# Substitutions in a nanobody against Butyrivibrio barstar

Target, the ribonuclease (barnase) inhibitor barstar from Butyrivibrio: MEKVFYIDLSGIKSKEEFHNALERELPLPEYYGGNLDALYDVLTDVSDEWNIIFYNSSDLKLGMEKYFSSFEKLCRNVTRENECVRIRIYP

Starting binder, a 118-residue nanobody (VHH): ELQLVESGGGLVQAGGSLTVSCAASGRTSSIYAIGWSRQAPGKERELVAVIVNGDVKLYADTVKGRFTISRDNAKNTLYLQMNSLKPEDTAMYYCAAQLGRKHYEQYWGQGTQVTVSG

Modelled complex:
């Protein structure tokens, strides 16, 4: 059974705020390291069907362009490696 | 409990328009997100459009500018107005809803078929 997660990215101005939002909305392990490598490890280990929908991403993209680019690349890599996880990012 | 019943599907020619509807009953005041997904034969199901938290409307890139999602609260009915239809829009269209922000399981309708010819 598919689980759907809607994650609002508005108002995020730092890496710390970004990962705090993820920790609030996703059932991440308590040992989650709060970085993109940790996020990749968690998402590639998911065995349930997850559909993750990020939205209101425009301000994050503009304010943290390089980090956002790395995040997008991570999402593409996760969905290629783990067919259980789908990710869509909306502006 | 929430129940979703789609209607309004049918055969339409390319370039045409069609509105599909989803009647919601039960715990409709608890809906956090409600929207449309579609699945064509041999393809994965994809989110088409959704209303999140009663406010934010999200559209798949493939339908943006052509499709409009709306909700009539008085009738507890969700609509998808589809304009400038293309053969690749042919699919079974499903209404889906999520009760509460932390209740990740979806309630699904039975679907309504939309077929675009030409």
């Amino acid at each position: 059974m598919e689980k759907v997660f809607y994650i609002d990215l508005s108002g995020i101005k730092s890496k710390e705020e970004f990962h705090n939002a993820l920790e609030r909305e996703l059932p991440l392990p308590e040992y989650y390291g709060g970085n993109l490598d940790a996020l990749y490890d968690v998402l590639t280990d998911v065995s349930d069907e997850w559909n993750i929908i990020f939205y209101n991403s425009s301000d994050l993209k503009l304010g943290m362009e390089k980090y956002f680019s790395s995040f997008e690349k991570l999402c593409r890599n996760v969905t290629r490696e783990n067919e259980c996880v789908r990710i869509r990012i909306y502006p | 409990e929430l129940q979703l019943v789609e209607s309004g599907g049918g055969l339409v020619q390319a370039g045409g328009s069609l509105t599909v509807s989803c009647a919601a009953s039960g715990r409709t005041s608890s809906i956090y997100a409600i929207g449309w997904s579609r699945q064509a034969p041999g393809k994965e199901r994809e989110l088409v459009a959704v209303i999140v938290n009663g406010d934010v409307k999200l559209y798949a890139d493939t339908v943006k500018g052509r499709f409009t999602i709306s909700r009539d609260n008085a009738k507890n009915t969700l609509y998808l107005q589809m304009n400038s239809l293309k053969p690749e829009d042919t699919a079974m269209y499903y209404c889906a809803a999520q009760l509460g922000r932390k209740h990740y399981e979806q309630y699904w309708g039975q679907g309504t078929q939309v077929t675009v010819s030409g």

The site covered the target's strand residues E2 to Y6, I53, Y55, R86, R88 and Y90, helical residues E23 to E25, and nearby loops. At the start, binder Y32, A33, V50, V52 and Q98 gathered around target Y6, while binder V52, V56 and L58 lay against target Y55. CDR3 ran along the target's first strand and reached the helix, and framework E44 paired with target R86.

Residues are numbered sequentially along each chain, without an antibody numbering scheme. None of these binders was made or assayed; all structures and outcomes were computed.

## 1. V52->F/Y104->I

Predicted binding after V52->F/Y104->I was far worse than that of the starting design, which remained the running best. V52 in CDR2 had rested against target Y6 and Y55. Y104 in CDR3 had touched target K3 and F5 and shared a backbone hydrogen bond with target V4. The mutant could not be placed reliably on the target, and neither substitution could be blamed alone.

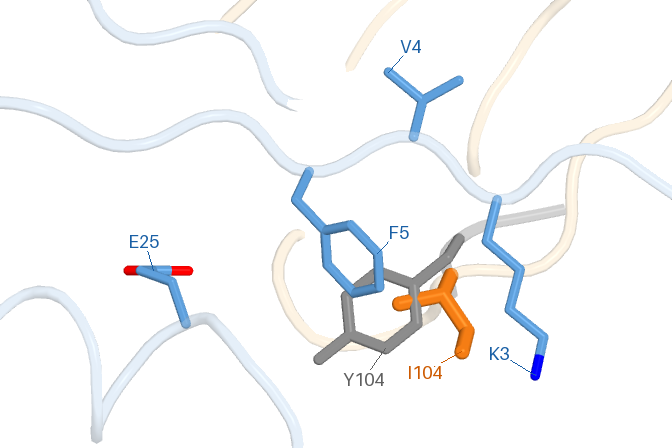
Y104->I beside target K3, V4, F5 and E25, with the old side chain gray, the new one orange and target residues blue. These views use one predicted model apiece and draw its polar contacts as dashes; the description keeps to bonds found in a majority of the models.

## 2. Y59->K/Y104->M

Once Y59->K/Y104->M was made, the binder was predicted to grip more loosely than the running best. In CDR2, K59 only grazed target Y90, as the tyrosine had. M104 still met target F5 but lost the packing on target K3 and the backbone bond to V4. That thinner contact may have contributed, although the substitutions were not separated.

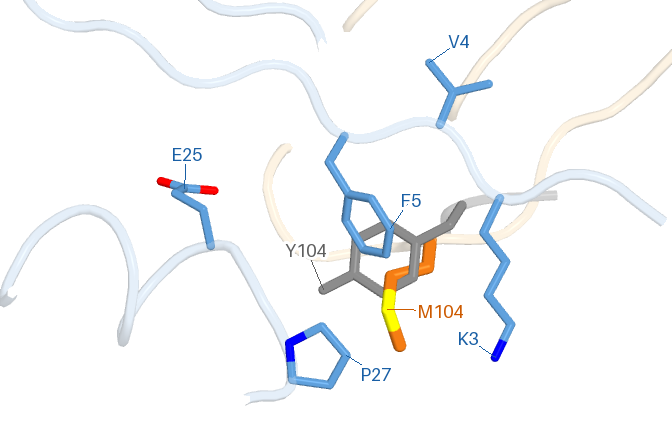
Y104->M beside target K3, V4, F5, E25 and P27.

## 3. L58->F

The binder with L58->F was a weaker predicted hit than the running best. Leucine and phenylalanine at this CDR2 position both lay against target Y55 and Y90, so the contacts did not explain the loss. The larger, flat ring may have fitted the two tyrosines less well.

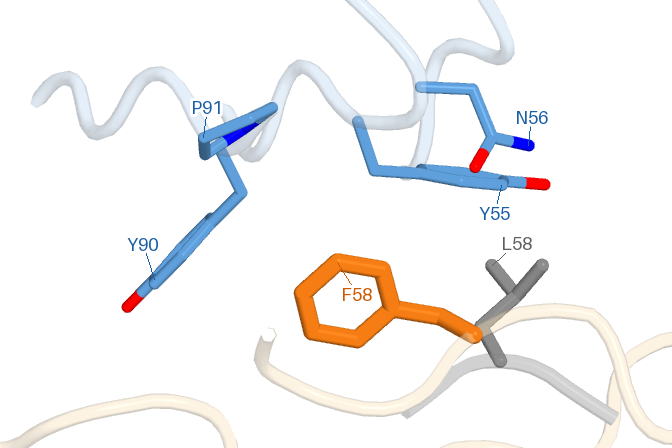
L58->F with target Y55, N56, Y90 and P91, the old binder overlaid on the new pose.

## 4. L58->W/Q106->I

The L58->W/Q106->I mutant was predicted to lose much of its affinity. Binder L58 had contacted target Y55 and Y90, and Q106 in CDR3 had leaned on target V4, but no credible bound arrangement emerged for their replacements. Excess bulk at 58 would agree with the phenylalanine result, though Q106->I could also have mattered.

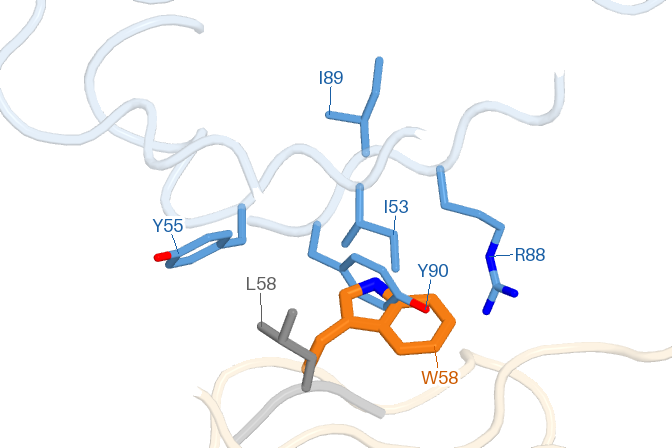
L58->W, overlaid on the earlier design's pose, with target I53, Y55, R88, I89 and Y90.

## 5. L58->F/Y59->F

The computed outcome of L58->F/Y59->F was a loss of binding. Binder F58 stayed against target Y55 and Y90, while F59 had no persistent partner. Elsewhere, binder Y104 reached target P27 and binder Q106 hydrogen-bonded to target Y6. Despite these additions, the pair fell short of the running best, as L58->F had alone.

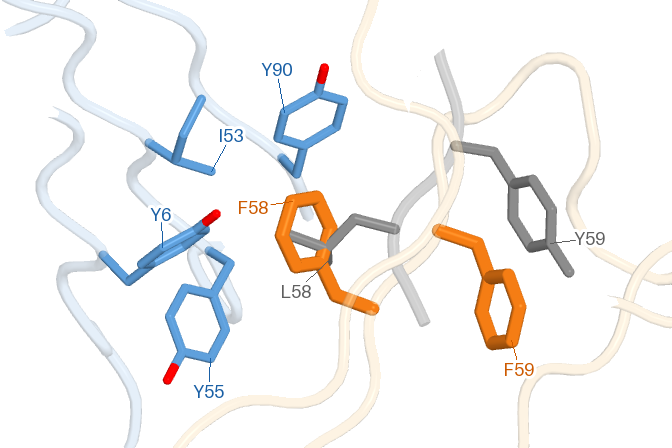
L58->F/Y59->F beside target Y6, I53, Y55 and Y90.

## 6. V52->L/Q98->W

Modelled binding after V52->L/Q98->W was far worse than that of the running best, still the starting design. Binder V52 and the CDR3 residue Q98 had both touched target Y6, with V52 also meeting target Y55. Enlarging two neighbours of the same ring may have crowded it, but the complex was too uncertain to show this.

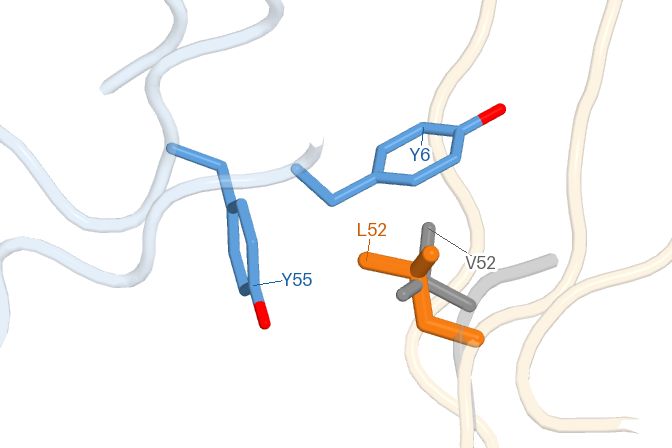
V52->L beside target Y6 and Y55.

## 7. Y32->R/Q98->D

With Y32->R/Q98->D in place, the binder was expected to grip more tightly than the running best. Both original residues had lain against target Y6. Now R32 in CDR1 formed a salt bridge with target E25, and the shorter D98 only brushed target V4 and Y6.

Binder L47 gained packing on target I53, binder N53 a hydrogen bond to target Y55, and binder Y59 a backbone hydrogen bond to target Y90. In exchange, binder K102 and Y104 lost their bonds to the backbones of target R24 and V4, respectively, and binder Q106 left V4. The new charge pair plausibly helped, but its share was not isolated. Both substitutions were carried forward.

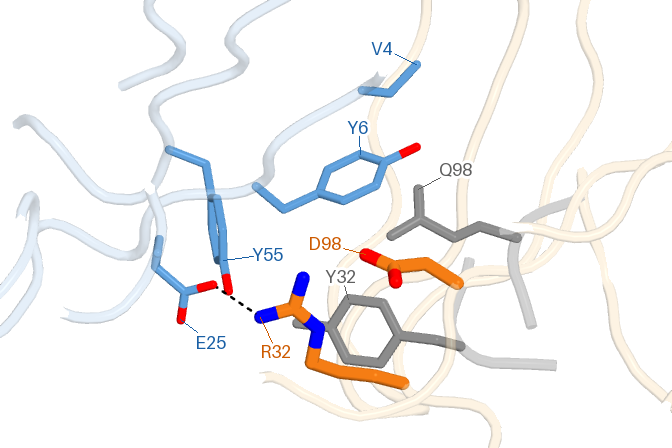
Y32->R/Q98->D beside target V4, Y6, E25 and Y55.

## 8. V50->I/Y104->R

The binder carrying V50->I/Y104->R was a far weaker predicted hit than the new running best. V50 in CDR2 had touched target Y6, and binder Y104 had touched target F5; the mutant had no dependable placement. Arginine near target K3 might have been repelled, or isoleucine might have crowded Y6.

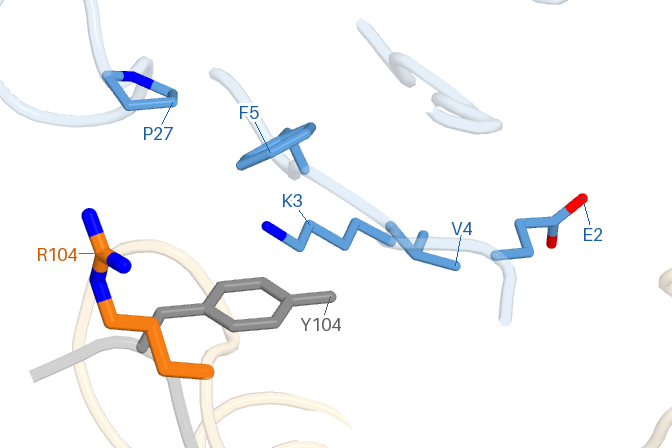
Y104->R beside target E2, K3, V4, F5 and P27.

## 9. Y104->E

The Y104->E mutant gained predicted affinity and became the running best. Glutamate gave up the packing on target F5 and made no lasting contact of its own. However, framework R45 now met target M1, and binder K102 lay against target R24 and hydrogen-bonded to the backbone of target E23. The benefit may therefore have been indirect, through a resettling of CDR3. On this background, position 104 did not need an aromatic ring.

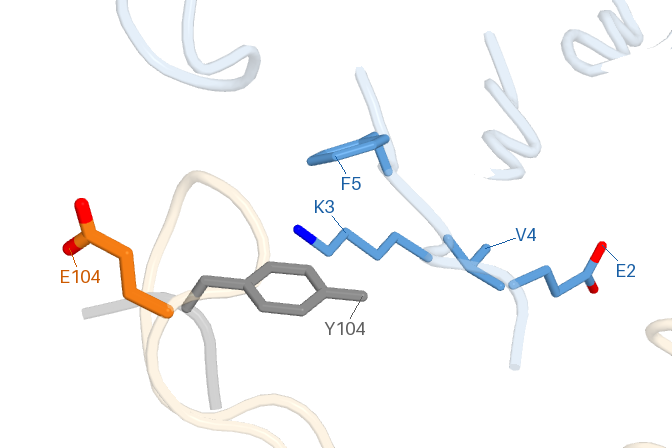
Y104->E beside target E2, K3, V4 and F5.

## 10. R32->S/Y59->R

The predicted result of R32->S/Y59->R was a large loss of binding. Binder R32 had paired with target E25, and binder Y59 had made the backbone bond to target Y90. No trustworthy complex was obtained. A short, neutral serine could not have kept the salt bridge, but the arginine at 59 may have been costly too.

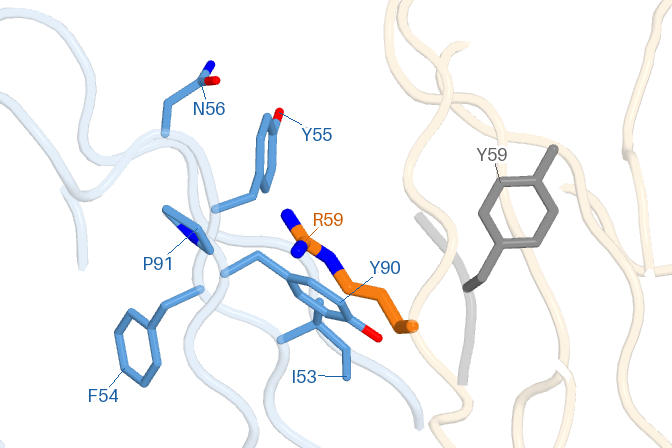
Y59->R, overlaid on the earlier design's pose, with target I53, F54, Y55, N56, Y90 and P91.

## 11. L58->I

Computed binding after L58->I was far worse than that of the running best. Isoleucine still touched target Y55 and Y90, but neighbouring binder Y59 lost its backbone bond to Y90. Isoleucine matches leucine in size and branches closer to the main chain, which may have shifted this part of CDR2. Together with the aromatic replacements, this suggested that the site favored leucine's particular shape.

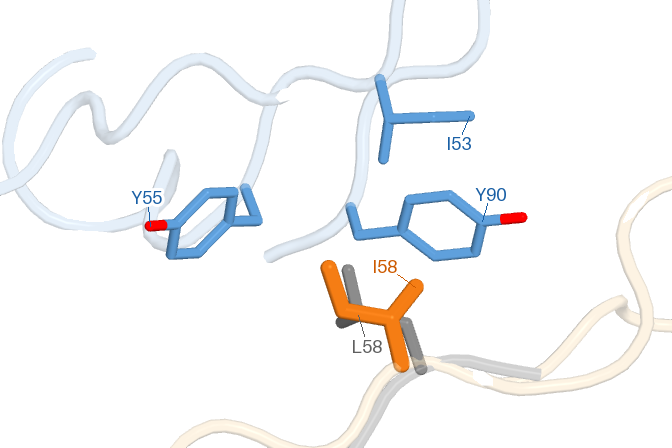
L58->I beside target I53, Y55 and Y90.

## 12. R32->Y/V56->T/Y59->F

Once R32->Y/V56->T/Y59->F was introduced, the modelled grip was far looser than that of the running best. The substitutions removed the charge facing target E25, put a hydroxyl where V56 in CDR2 had met target Y55, and took one from the residue bonded to target Y90. The mutant's position on the target was unresolved, and the effects could not be separated.

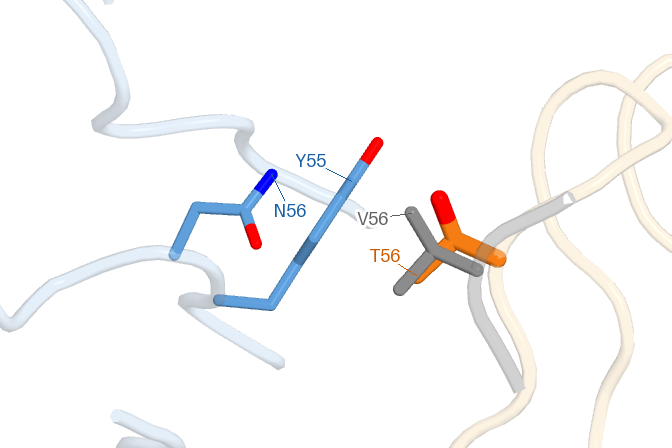
V56->T beside target Y55 and N56.

## 13. V52->Y/Y59->L

The binder with V52->Y/Y59->L was predicted to be a much weaker hit than the running best. Binder V52 had sat against target Y6 and Y55, and binder Y59 had bonded to target Y90. Tyrosine may have been too large for position 52, but without a reliable complex this remained a guess, and Y59->L could have shared the blame.

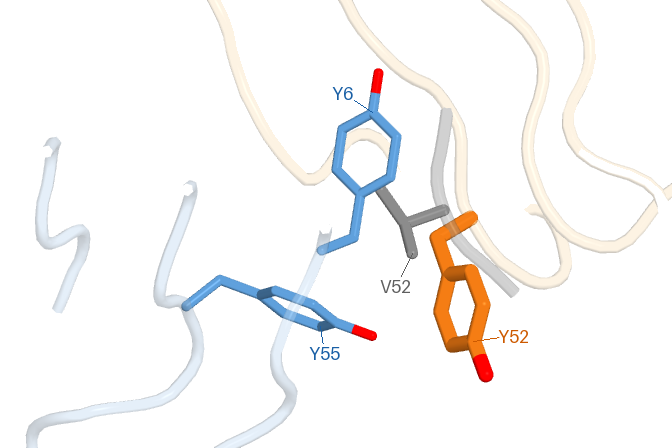
V52->Y, overlaid on the earlier design's pose, with target Y6 and Y55.

## 14. V52->F/D98->N/H103->E

The V52->F/D98->N/H103->E mutant lost predicted affinity. Binder F52 kept contact with target Y6 and Y55, while N98 settled against target Y6 and bonded to the backbone of target V4. H103 in CDR3 had bonded to that backbone and touched target K3 and F5. Its replacement formed a salt bridge with target K3 and met P27, but lay near the target's likewise negative D48.

Binder N53 and Y59 lost their bonds to target Y55 and Y90, although binder E44 no longer sat close to target E49. The lost bonds and new repulsion may have outweighed the gains.

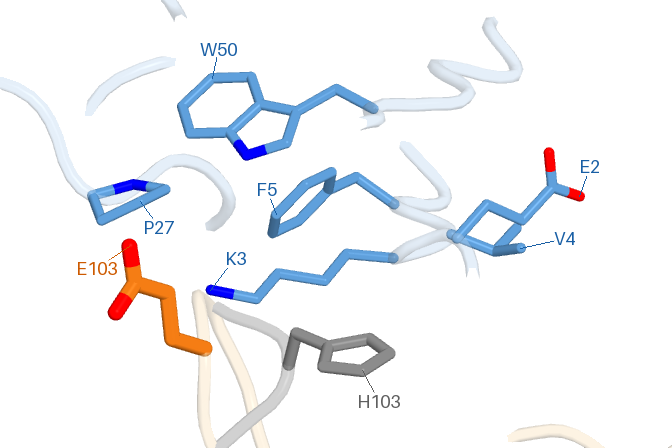
H103->E beside target E2, K3, V4, F5, P27 and W50.

## 15. V52->I/D98->M/H103->Y

The computed outcome of V52->I/D98->M/H103->Y was a gain in binding, and all three substitutions were carried forward. Binder I52 retained target Y6 and Y55 as partners, and M98 packed against target V4, whereas aspartate had only skimmed Y6. Binder Y103 lay across target F5, Y6 and E25, giving up histidine's contact with target K3 and bonding to the backbone of Y6 instead of V4.

Binder K102 gained a bond to the backbone of target L26, while binder Q106 met target K3 and bonded to the V4 backbone. Like-charge approaches of binder E44 to target E49 and binder R101 to target R24 disappeared, as did binder N53's bond to target Y55. Fuller packing and less repulsion probably helped, but no single substitution could be credited.

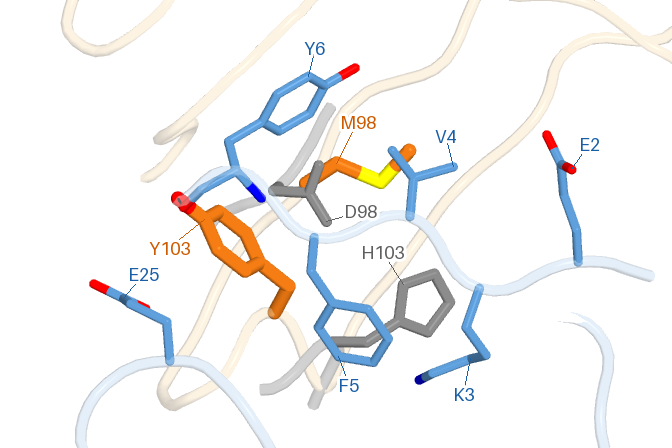
H103->Y/D98->M beside target E2, K3, V4, F5, Y6 and E25.

## 16. Y59->L

Predicted binding after Y59->L was worse than that of the running best, so tyrosine stayed. Leucine only grazed target Y90, and the backbone bond was gone. Farther away, binder K102 lost its bond and packing with target L26, and binder Y103 left target E25. The tyrosine side chain may have helped hold an orientation that served both CDR2 and CDR3.

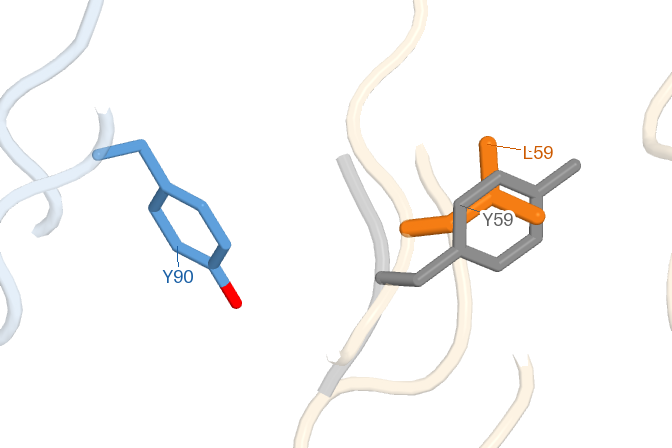
Y59->L beside target Y90.

## The best design

Mutant 15 was the best overall, with far better predicted binding than the start and a confidently modelled interface. Its net substitutions were Y32->R/V52->I/Q98->M/H103->Y/Y104->E.

Final sequence: ELQLVESGGGLVQAGGSLTVSCAASGRTSSIRAIGWSRQAPGKERELVAVIINGDVKLYADTVKGRFTISRDNAKNTLYLQMNSLKPEDTAMYYCAAMLGRKYEEQYWGQGTQVTVSG

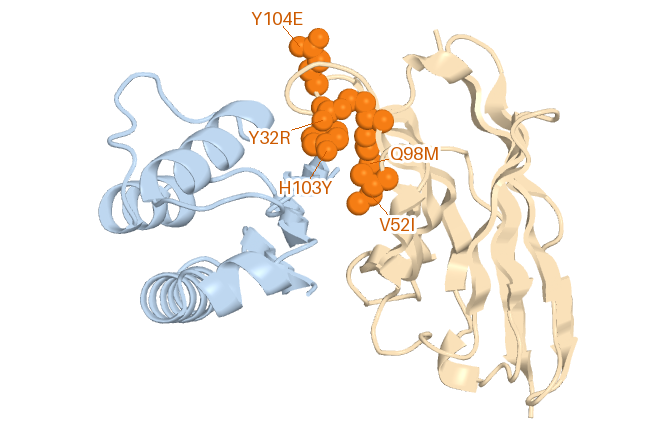
The whole final complex, with the target pale blue, the binder pale orange and side chains that differ from the start as orange spheres.

## What this target wants from a binder

The predictions favored compact aliphatic side chains against target Y6, Y55 and Y90, supplied by binder A33, V50, I52, V56 and L58. Single substitutions gave the clearest support for leucine at 58 and tyrosine at 59, whose backbone bond to target Y90 vanished in several weaker mutants.

Along the target's first strand and helix, they favored hydrophobic M98 and aromatic Y103, introduced together with I52, while binder K102, Y103 and Q106 bonded to the target backbone. Glutamate was preferred to tyrosine at binder 104 despite having no steady partner. Complementary charges completed the modelled interface, with binder R32, E44 and D61 facing target E25, R86 and R88, respectively.

The predictions argued against aromatic residues or isoleucine at binder 58, and against leucine at 59. Less certainly, because the evidence came from combined substitutions, they disfavored aromatics or leucine at 52, removal of arginine at 32, and an acidic residue at 103 near target D48.